Changing a minibinder against YtxJ

The target is the bacillithiol system redox-active protein YtxJ from Bacillales.

Target sequence: MEAVNQLSTVEEWNAVHKLSEQKPVFVFKHSTRCPVSADAYDQYMSYLNKEPNAGVEYCLVLVVESRPVSNAIAETLSVKHESPQAILIKNGEAVWHTSHWRITKESLKENVK

Starting binder sequence: PPPIPPRMDRERRQIIRILERLRRKLRRLRRRGRRRRNNRREIERVKTAFFKIADYYYDYDDGDEERARRLIREIFRLLKEIMREIRDD

All structures and outcomes here come from computed predictions, and none has been measured.

Trial 1. Is Tyr58Phe/Leu79Phe likely to hurt the interaction with the target? Result: No, the predicted interaction stays about the same, and the starting binder remains the working design. Tyr58, in the binder's second helix, lies against target Arg33, Cys34 and Pro35, while Leu79, in the third, touches target Trp101. Both replacements could offer similar nonpolar surface, but the variant's placement is too uncertain to confirm this.

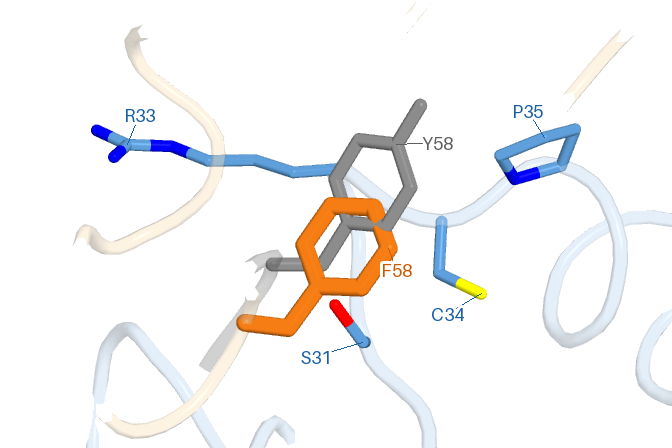
Tyr58Phe beside target Ser31, Arg33, Cys34 and Pro35, with the old side chain gray, the new one orange and target residues blue. Each close-up shows one of several predicted models, with close polar atoms joined by dashes; the text goes by what most predictions agree on, which may be fewer bonds.

Trial 2. After Asp59Asn/Phe76Ile/Lys80His, does predicted binding go down? Result: Yes, it goes down. Asp59, in the second helix, hydrogen-bonds to target His81 and, through backbone, to target Arg67. In the third helix, Phe76 and Lys80 rest on target Trp101, and Phe76 also meets target Val36. Losing a charge and an aromatic ring may both matter, though the variant cannot be placed reliably.

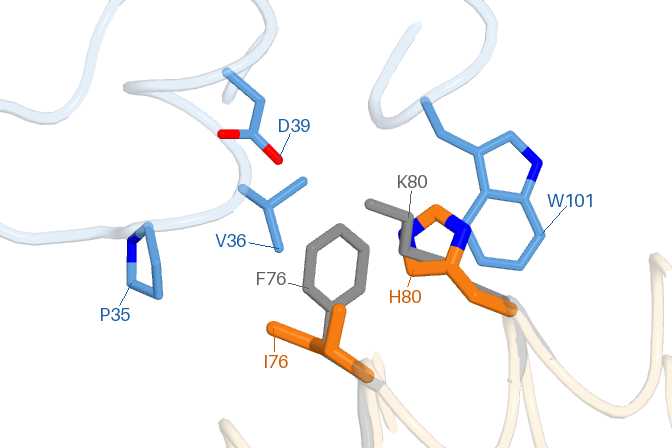
Phe76Ile/Lys80His, overlaid on the earlier pose, near target Pro35, Val36, Asp39 and Trp101.

Trial 3. Can Tyr58Glu/Leu79Trp be regarded as beneficial for engaging the target? Result: No, it is predicted to be detrimental, and the binding arrangement is uncertain. Glutamate lacks the flat ring that Tyr58 lays against target Arg33, Cys34 and Pro35, which may explain the decline. The bulkier tryptophan, replacing a leucine beside target Trp101, could also contribute.

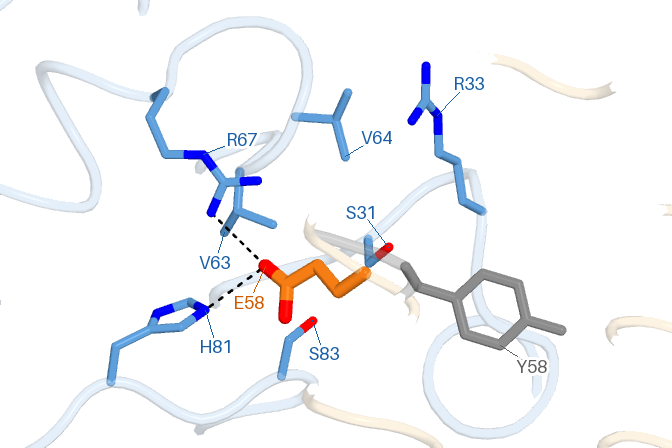
Tyr58Glu with target residues including Ser31, Arg33, Arg67 and His81.

Trial 4. Would Asp59Ile/Phe76Leu be expected to hurt the interaction? Result: Yes, it likely hurts. Isoleucine cannot make the side-chain hydrogen bond from Asp59 to target His81, and leucine offers target Val36 and Trp101 less surface than Phe76 does. Either loss is plausible, but no dependable pose emerges to show what happens.

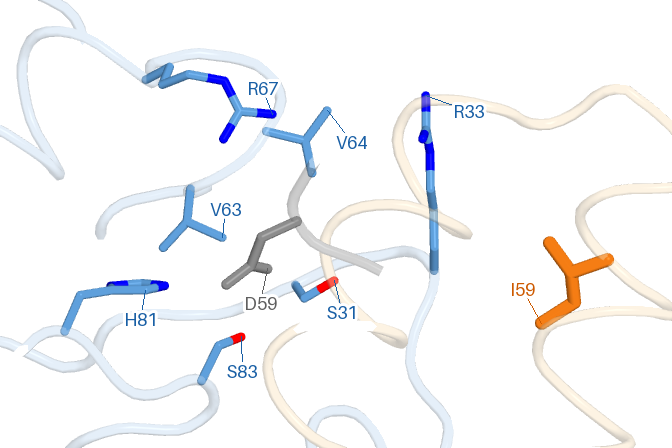
Asp59Ile, overlaid on the earlier pose, near target Ser31, Arg67, His81 and Ser83.

Trial 5. With Phe51Ile/Tyr60Asp, does modelled binding fall? Result: Yes, it falls. Both changes remove rings from the second helix, where Phe51 spans target Val36, His100 and Trp101, and Tyr60 leans on target Arg67. Aspartate might attract that arginine, but the smaller side chains probably cover less of the target. Their actual positions remain unresolved.

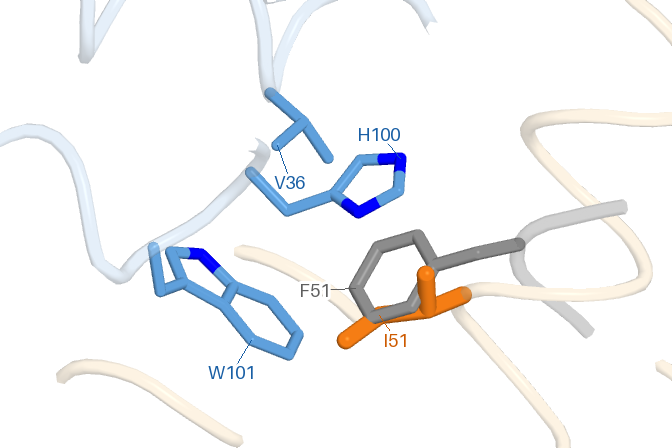
Phe51Ile beside target Val36, His100 and Trp101.

Trial 6. Is Lys52Glu/Asp59Phe/Lys80Glu beneficial for engaging the target? Result: No, the prediction is unfavorable. Binder Lys52, in the second helix, sits near the target's own Lys80, so reversing its charge could ease a repulsion. However, Asp59 loses the group that bonds to target His81, and binder Lys80, beside target Trp101, turns negative. Without a trustworthy pose, these effects cannot be separated.

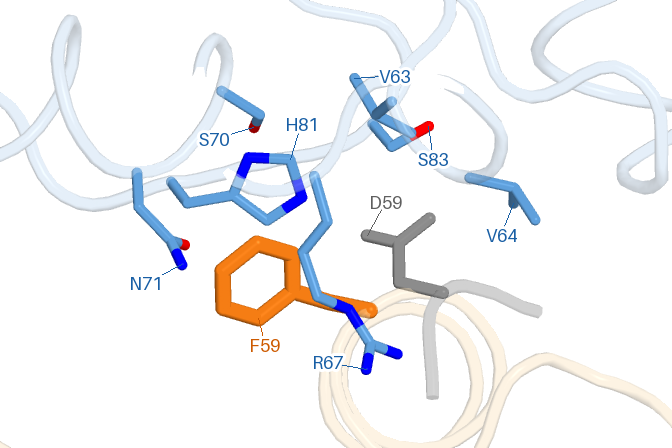
Asp59Phe with target residues including Val63, Val64, Arg67 and His81.

Trial 7. Is Lys52Tyr/Asp59Tyr/Leu79Met likely to harm the interaction? Result: Yes, harm is predicted. Tyrosine at binder position 52 removes the like charge near target Lys80, and methionine keeps a nonpolar side chain available for target Trp101. A large ring may fit poorly where the compact Asp59 meets target His81, although the model cannot settle where this variant sits.

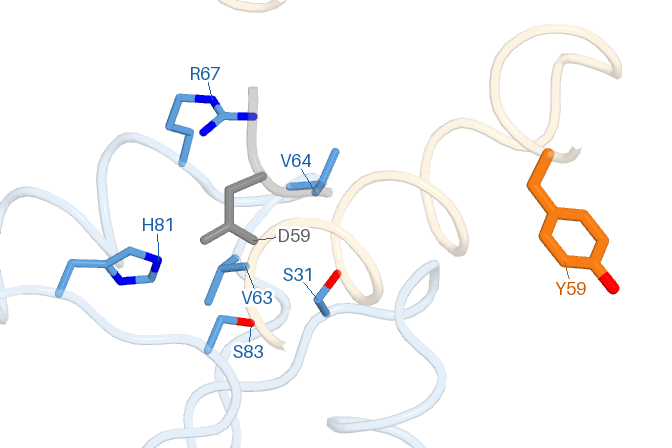
Asp59Tyr, overlaid on the earlier pose, near target Ser31, Arg67, His81 and Ser83.

Trial 8. After Asp59Tyr/Tyr60Trp/Asp62Glu, is binding predicted to drop? Result: Yes, it drops. All three side chains grow around the end of the second helix, where Asp59 and Tyr60 meet target His81 and Arg67, and loop residue Asp62 makes a backbone hydrogen bond with target Arg33. Crowding is a possible cause, but the new contacts are unknown.

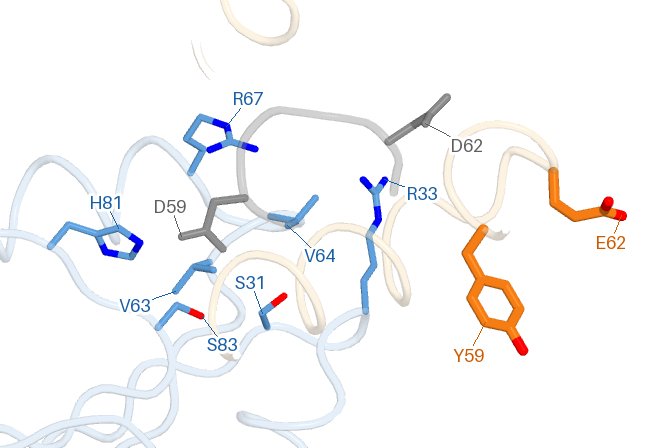
Asp59Tyr/Asp62Glu, overlaid on the earlier pose, near target Ser31, Arg33, Arg67 and His81.

Trial 9. Does Asp55Leu/Leu79Phe count as beneficial for engagement? Result: No, it is computed to be detrimental. Asp55, in the second helix, hydrogen-bonds to target His100 while lying near the like-charged target Glu82. Leucine removes the repulsion but cannot keep the bond. With the pose in doubt and phenylalanine also introduced near target Trp101, the cause remains open.

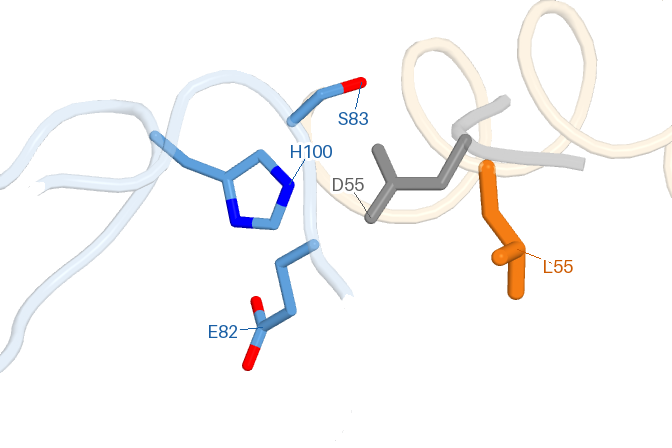
Asp55Leu beside target Glu82, Ser83 and His100.

Trial 10. Is Asp55Lys/Asp59Leu/Leu79Trp likely to hurt the interaction? Result: Yes, it probably does. Lysine could pair with target Glu82, but the variant gives up both aspartates that bond to target His100 and His81, and adds bulk near target Trp101. It has no convincing pose. Every variant lacking Asp59 has so far fared worse, though always with other changes present.

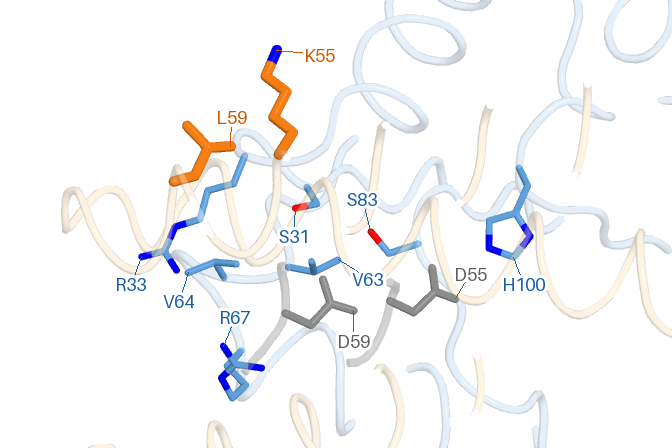
Asp55Lys/Asp59Leu, overlaid on the earlier pose, near target Ser31, Arg67, Ser83 and His100.

Trial 11. After Asp64Leu/Phe76Trp, does predicted binding go down? Result: No, it rises greatly, and this becomes the working design. Trp76 keeps phenylalanine's contacts with target Val36 and Trp101, reaches target Pro35, and hydrogen-bonds to target Asp39. A larger ring carrying an NH donor seems well suited to a nonpolar patch bordered by an acid. Loop position 64 has no lasting target contact before or after, but a contribution from it cannot be excluded. Elsewhere, Asp59 gains hydrogen bonds to target Ser31 and Ser83, Asp62 exchanges its backbone bond with target Arg33 for a salt bridge, and Leu79 leaves target Trp101.

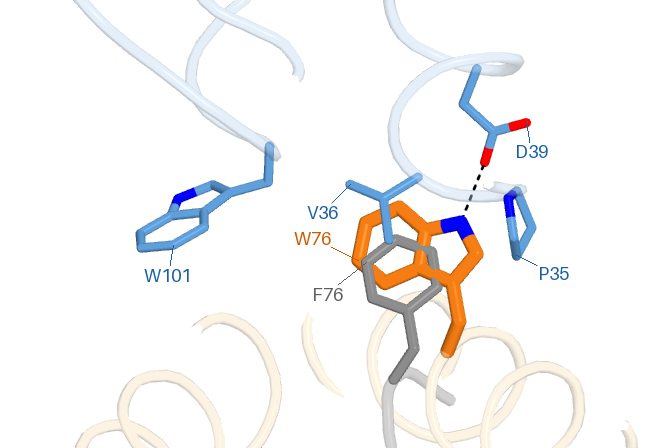
Phe76Trp beside target Pro35, Val36, Asp39 and Trp101.

Trial 12. Can Arg10Glu/Arg77Glu/Met83Ile be regarded as beneficial? Result: Yes, a benefit is predicted, and all three changes join the working design. Ile83, in the third helix, touches target Trp101 as methionine did. Positions 10 and 77, in the first and third helices, stay clear of the target. The contacts do not explain the gain, which might reflect a less flexible side chain at 83 or less positive charge on this arginine-rich binder.

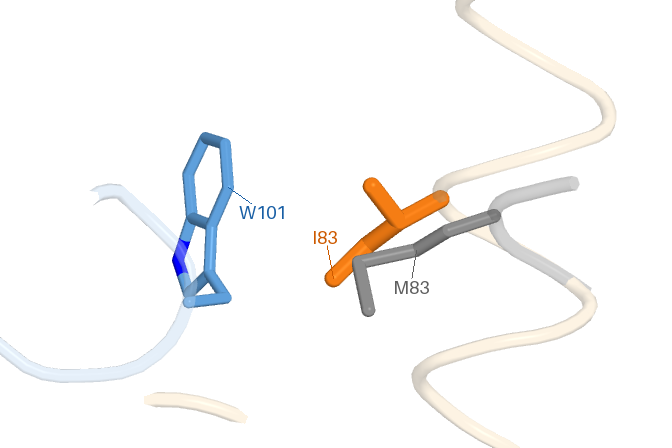
Met83Ile beside target Trp101.

Trial 13. Would Tyr58Phe/Ile83Tyr be expected to hurt the interaction? Result: Yes, predicted binding suffers severely, and the pose becomes unreliable. In the working design, Tyr58 covers target Arg33, Cys34 and Pro35 and has a backbone hydrogen bond with Arg33, while Ile83 touches target Trp101. Since Tyr58Phe was part of a neutral pair in trial 1, the bulky Tyr83 is a reasonable suspect, but that earlier comparison involved a different working design.

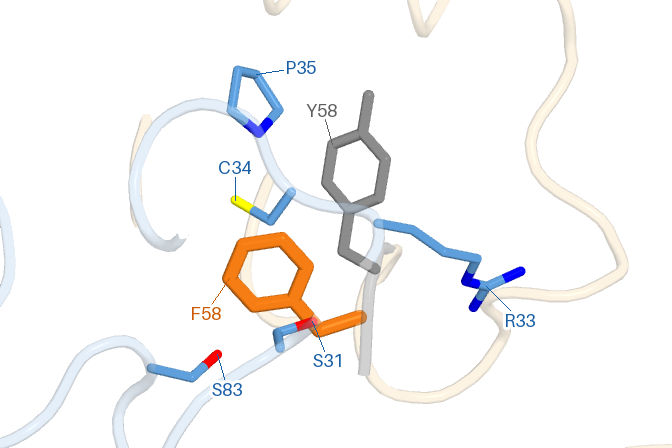
Tyr58Phe, overlaid on the earlier pose, near target Ser31, Arg33, Cys34 and Pro35.

Trial 14. With Asp59Glu/Arg73Phe/Ile83Val, does modelled binding decline? Result: Yes, it declines sharply. Glu59 keeps the bonds to target His81 and Arg67, adds a salt bridge with Arg67 and touches target Val63, but loses target Ser31 and Ser83. In the third helix, Phe73 rests on target Pro35, which arginine only grazed, and the shorter Val83 no longer holds target Trp101. The lost contacts apparently outweigh the new ones, suggesting that side-chain length matters at 59, 83 or both.

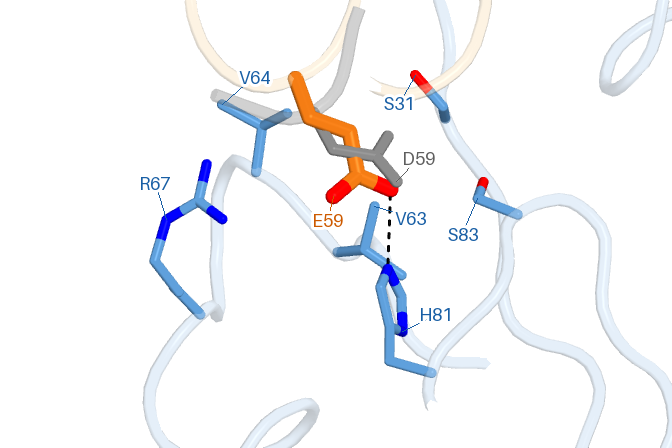
Asp59Glu beside target Ser31, Val63, Arg67, His81 and Ser83.

Trial 15. Is Arg69Asp/Arg70Gln beneficial for engaging the target? Result: Yes, it is predicted to help, and both changes enter the working design. Neither position, early in the third helix, steadily touches the target before or after. Nearby, Arg73 settles against target Pro35 and bonds to the backbone of target Arg33, while Asp62 regains its backbone bond with Arg33. Removing two positive charges may steady this part of the binder or ease its approach to that arginine.

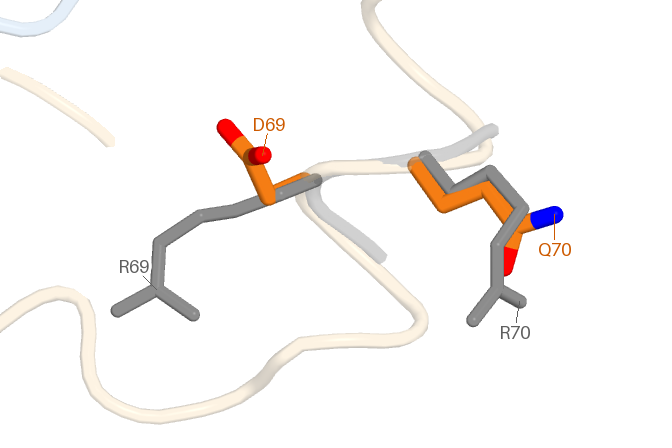
Arg69Asp/Arg70Gln, with no target residue close enough to be drawn.

Trial 16. Is Asp55Gln/Leu79Phe likely to harm the interaction? Result: Yes, it is likely harmful. Gln55 keeps the hydrogen bond to target His100, touches target Glu82 without aspartate's repulsion, and bonds to the backbone of target Ser83. These apparent gains do not account for the outcome. Position 79 has no steady target contact with either side chain, and Tyr60 loses a contact it has in the working design with target His81.

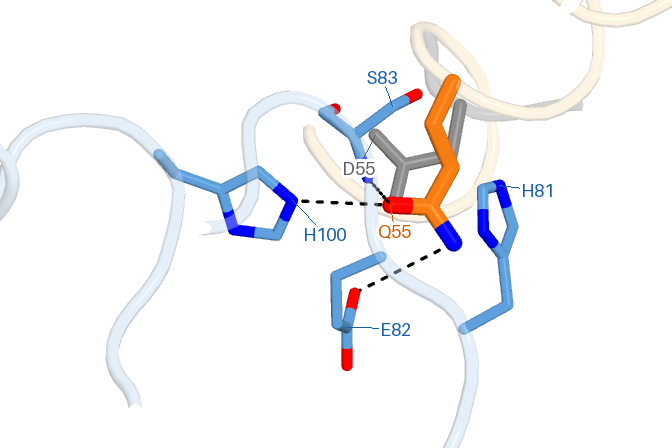
Asp55Gln beside target His81, Glu82, Ser83 and His100.

Trial 17. After Pro1Ser/Leu79Phe, does predicted binding go down? Result: Yes, it does. Neither the binder's first residue nor position 79 engages the target before or after, yet Tyr60 again parts from target His81. Leu79Phe is shared with trial 16, so it may subtly shift the helices of this working design. That inference is tentative, since it is never tried alone and was part of a neutral pair in trial 1.

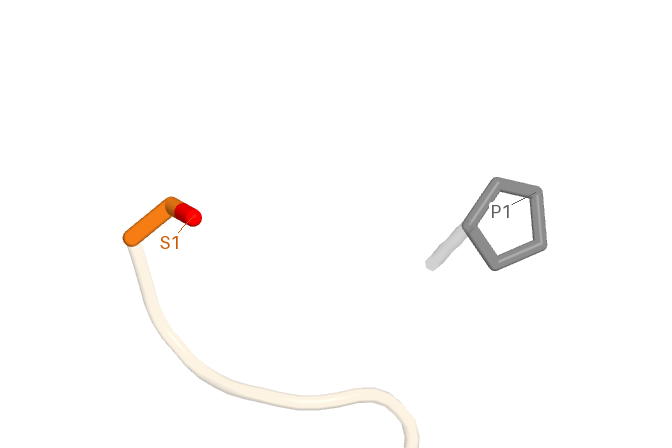
Pro1Ser, with the old binder overlaid on the new pose and no target residue close enough to be drawn.

Trial 18. Can Phe50Asn/Asp62Glu be considered beneficial? Result: No, it is predicted to be highly detrimental. Phe50, in the second helix, covers target Val36, whereas the small, polar asparagine makes no lasting contact. Glu62 keeps the negative charge but loses the backbone bond with target Arg33. Two separate attachments disappear, and either could account for much of the decline.

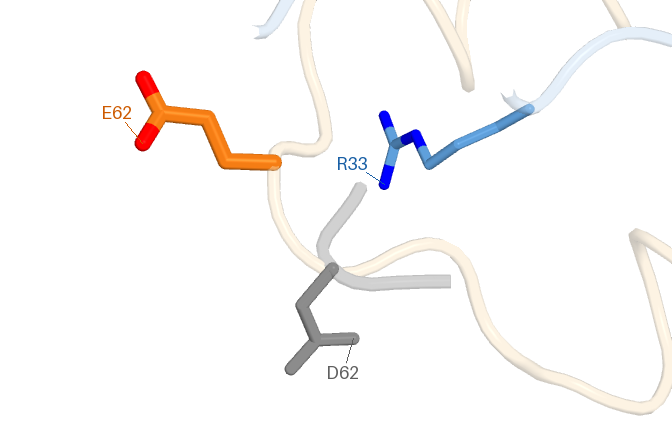
Asp62Glu beside target Arg33.

Trial 19. Is Lys47Tyr/Phe51Leu likely to hurt the interaction? Result: Yes, a large loss is predicted. Tyr47, in the second helix, touches target Trp101 as lysine did. Leu51 still meets target Val36 and His100 but no longer reaches Trp101. Elsewhere, Asp59 loses target Ser83 and Tyr60 loses target His81, while Asp55 moves away from target Glu82 and Ile72 meets target Pro35. This suggests a shifted binder and, together with trial 5, a preference for the ring at 51.

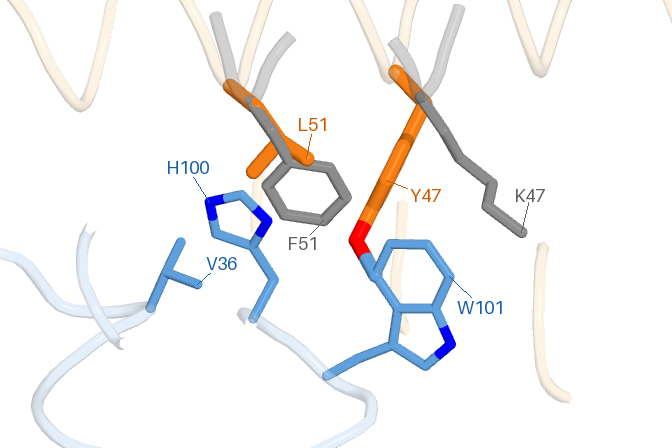
Lys47Tyr/Phe51Leu beside target Val36, His100 and Trp101.

The best design overall comes from trial 15 and carries Arg10Glu/Asp64Leu/Arg69Asp/Arg70Gln/Phe76Trp/Arg77Glu/Met83Ile. It is predicted to bind far better than the starting binder, with a confidently modelled interface.

Final binder sequence: PPPIPPRMDEERRQIIRILERLRRKLRRLRRRGRRRRNNRREIERVKTAFFKIADYYYDYDDGLEERADQLIREIWELLKEIIREIRDD

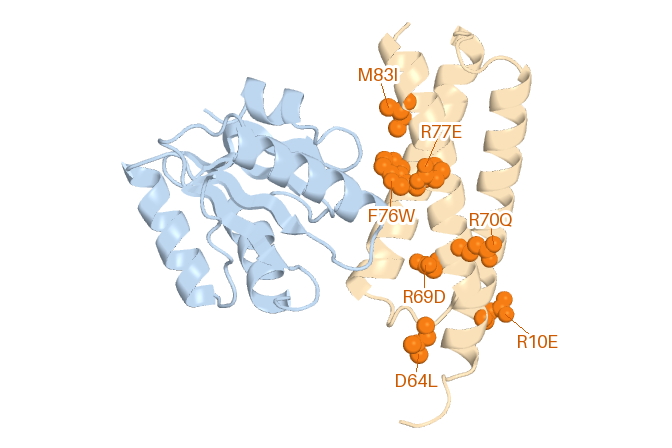
The final complex, with the target pale blue, the binder pale orange and side chains that differ from the start shown as orange spheres.

Although no change is tested alone, the predictions favor aromatic cover over target Pro35, Val36 and Trp101. Binder Phe50, Phe51, Tyr58 and Trp76 supply it, with Lys47 and Ile83 also touching Trp101. Trp76 additionally hydrogen-bonds to target Asp39, which forms a salt bridge with binder Lys80.

On the polar side, they favor short acidic side chains: Asp59 for target Ser31, His81 and Ser83, Asp55 for target His100, and Asp62 beside target Arg33. Binder Tyr60 rests on target Arg67 and His81, and Arg73 links target Arg33 and Pro35. Fewer arginines outside the contact surface also appear helpful.

The predictions argue against replacing those aspartates, even with glutamate at 59 or 62, and against giving up the rings at 50, 51, 58 and 76. They also discourage tyrosine or valine at 83 and, more tentatively, an aromatic side chain at 79.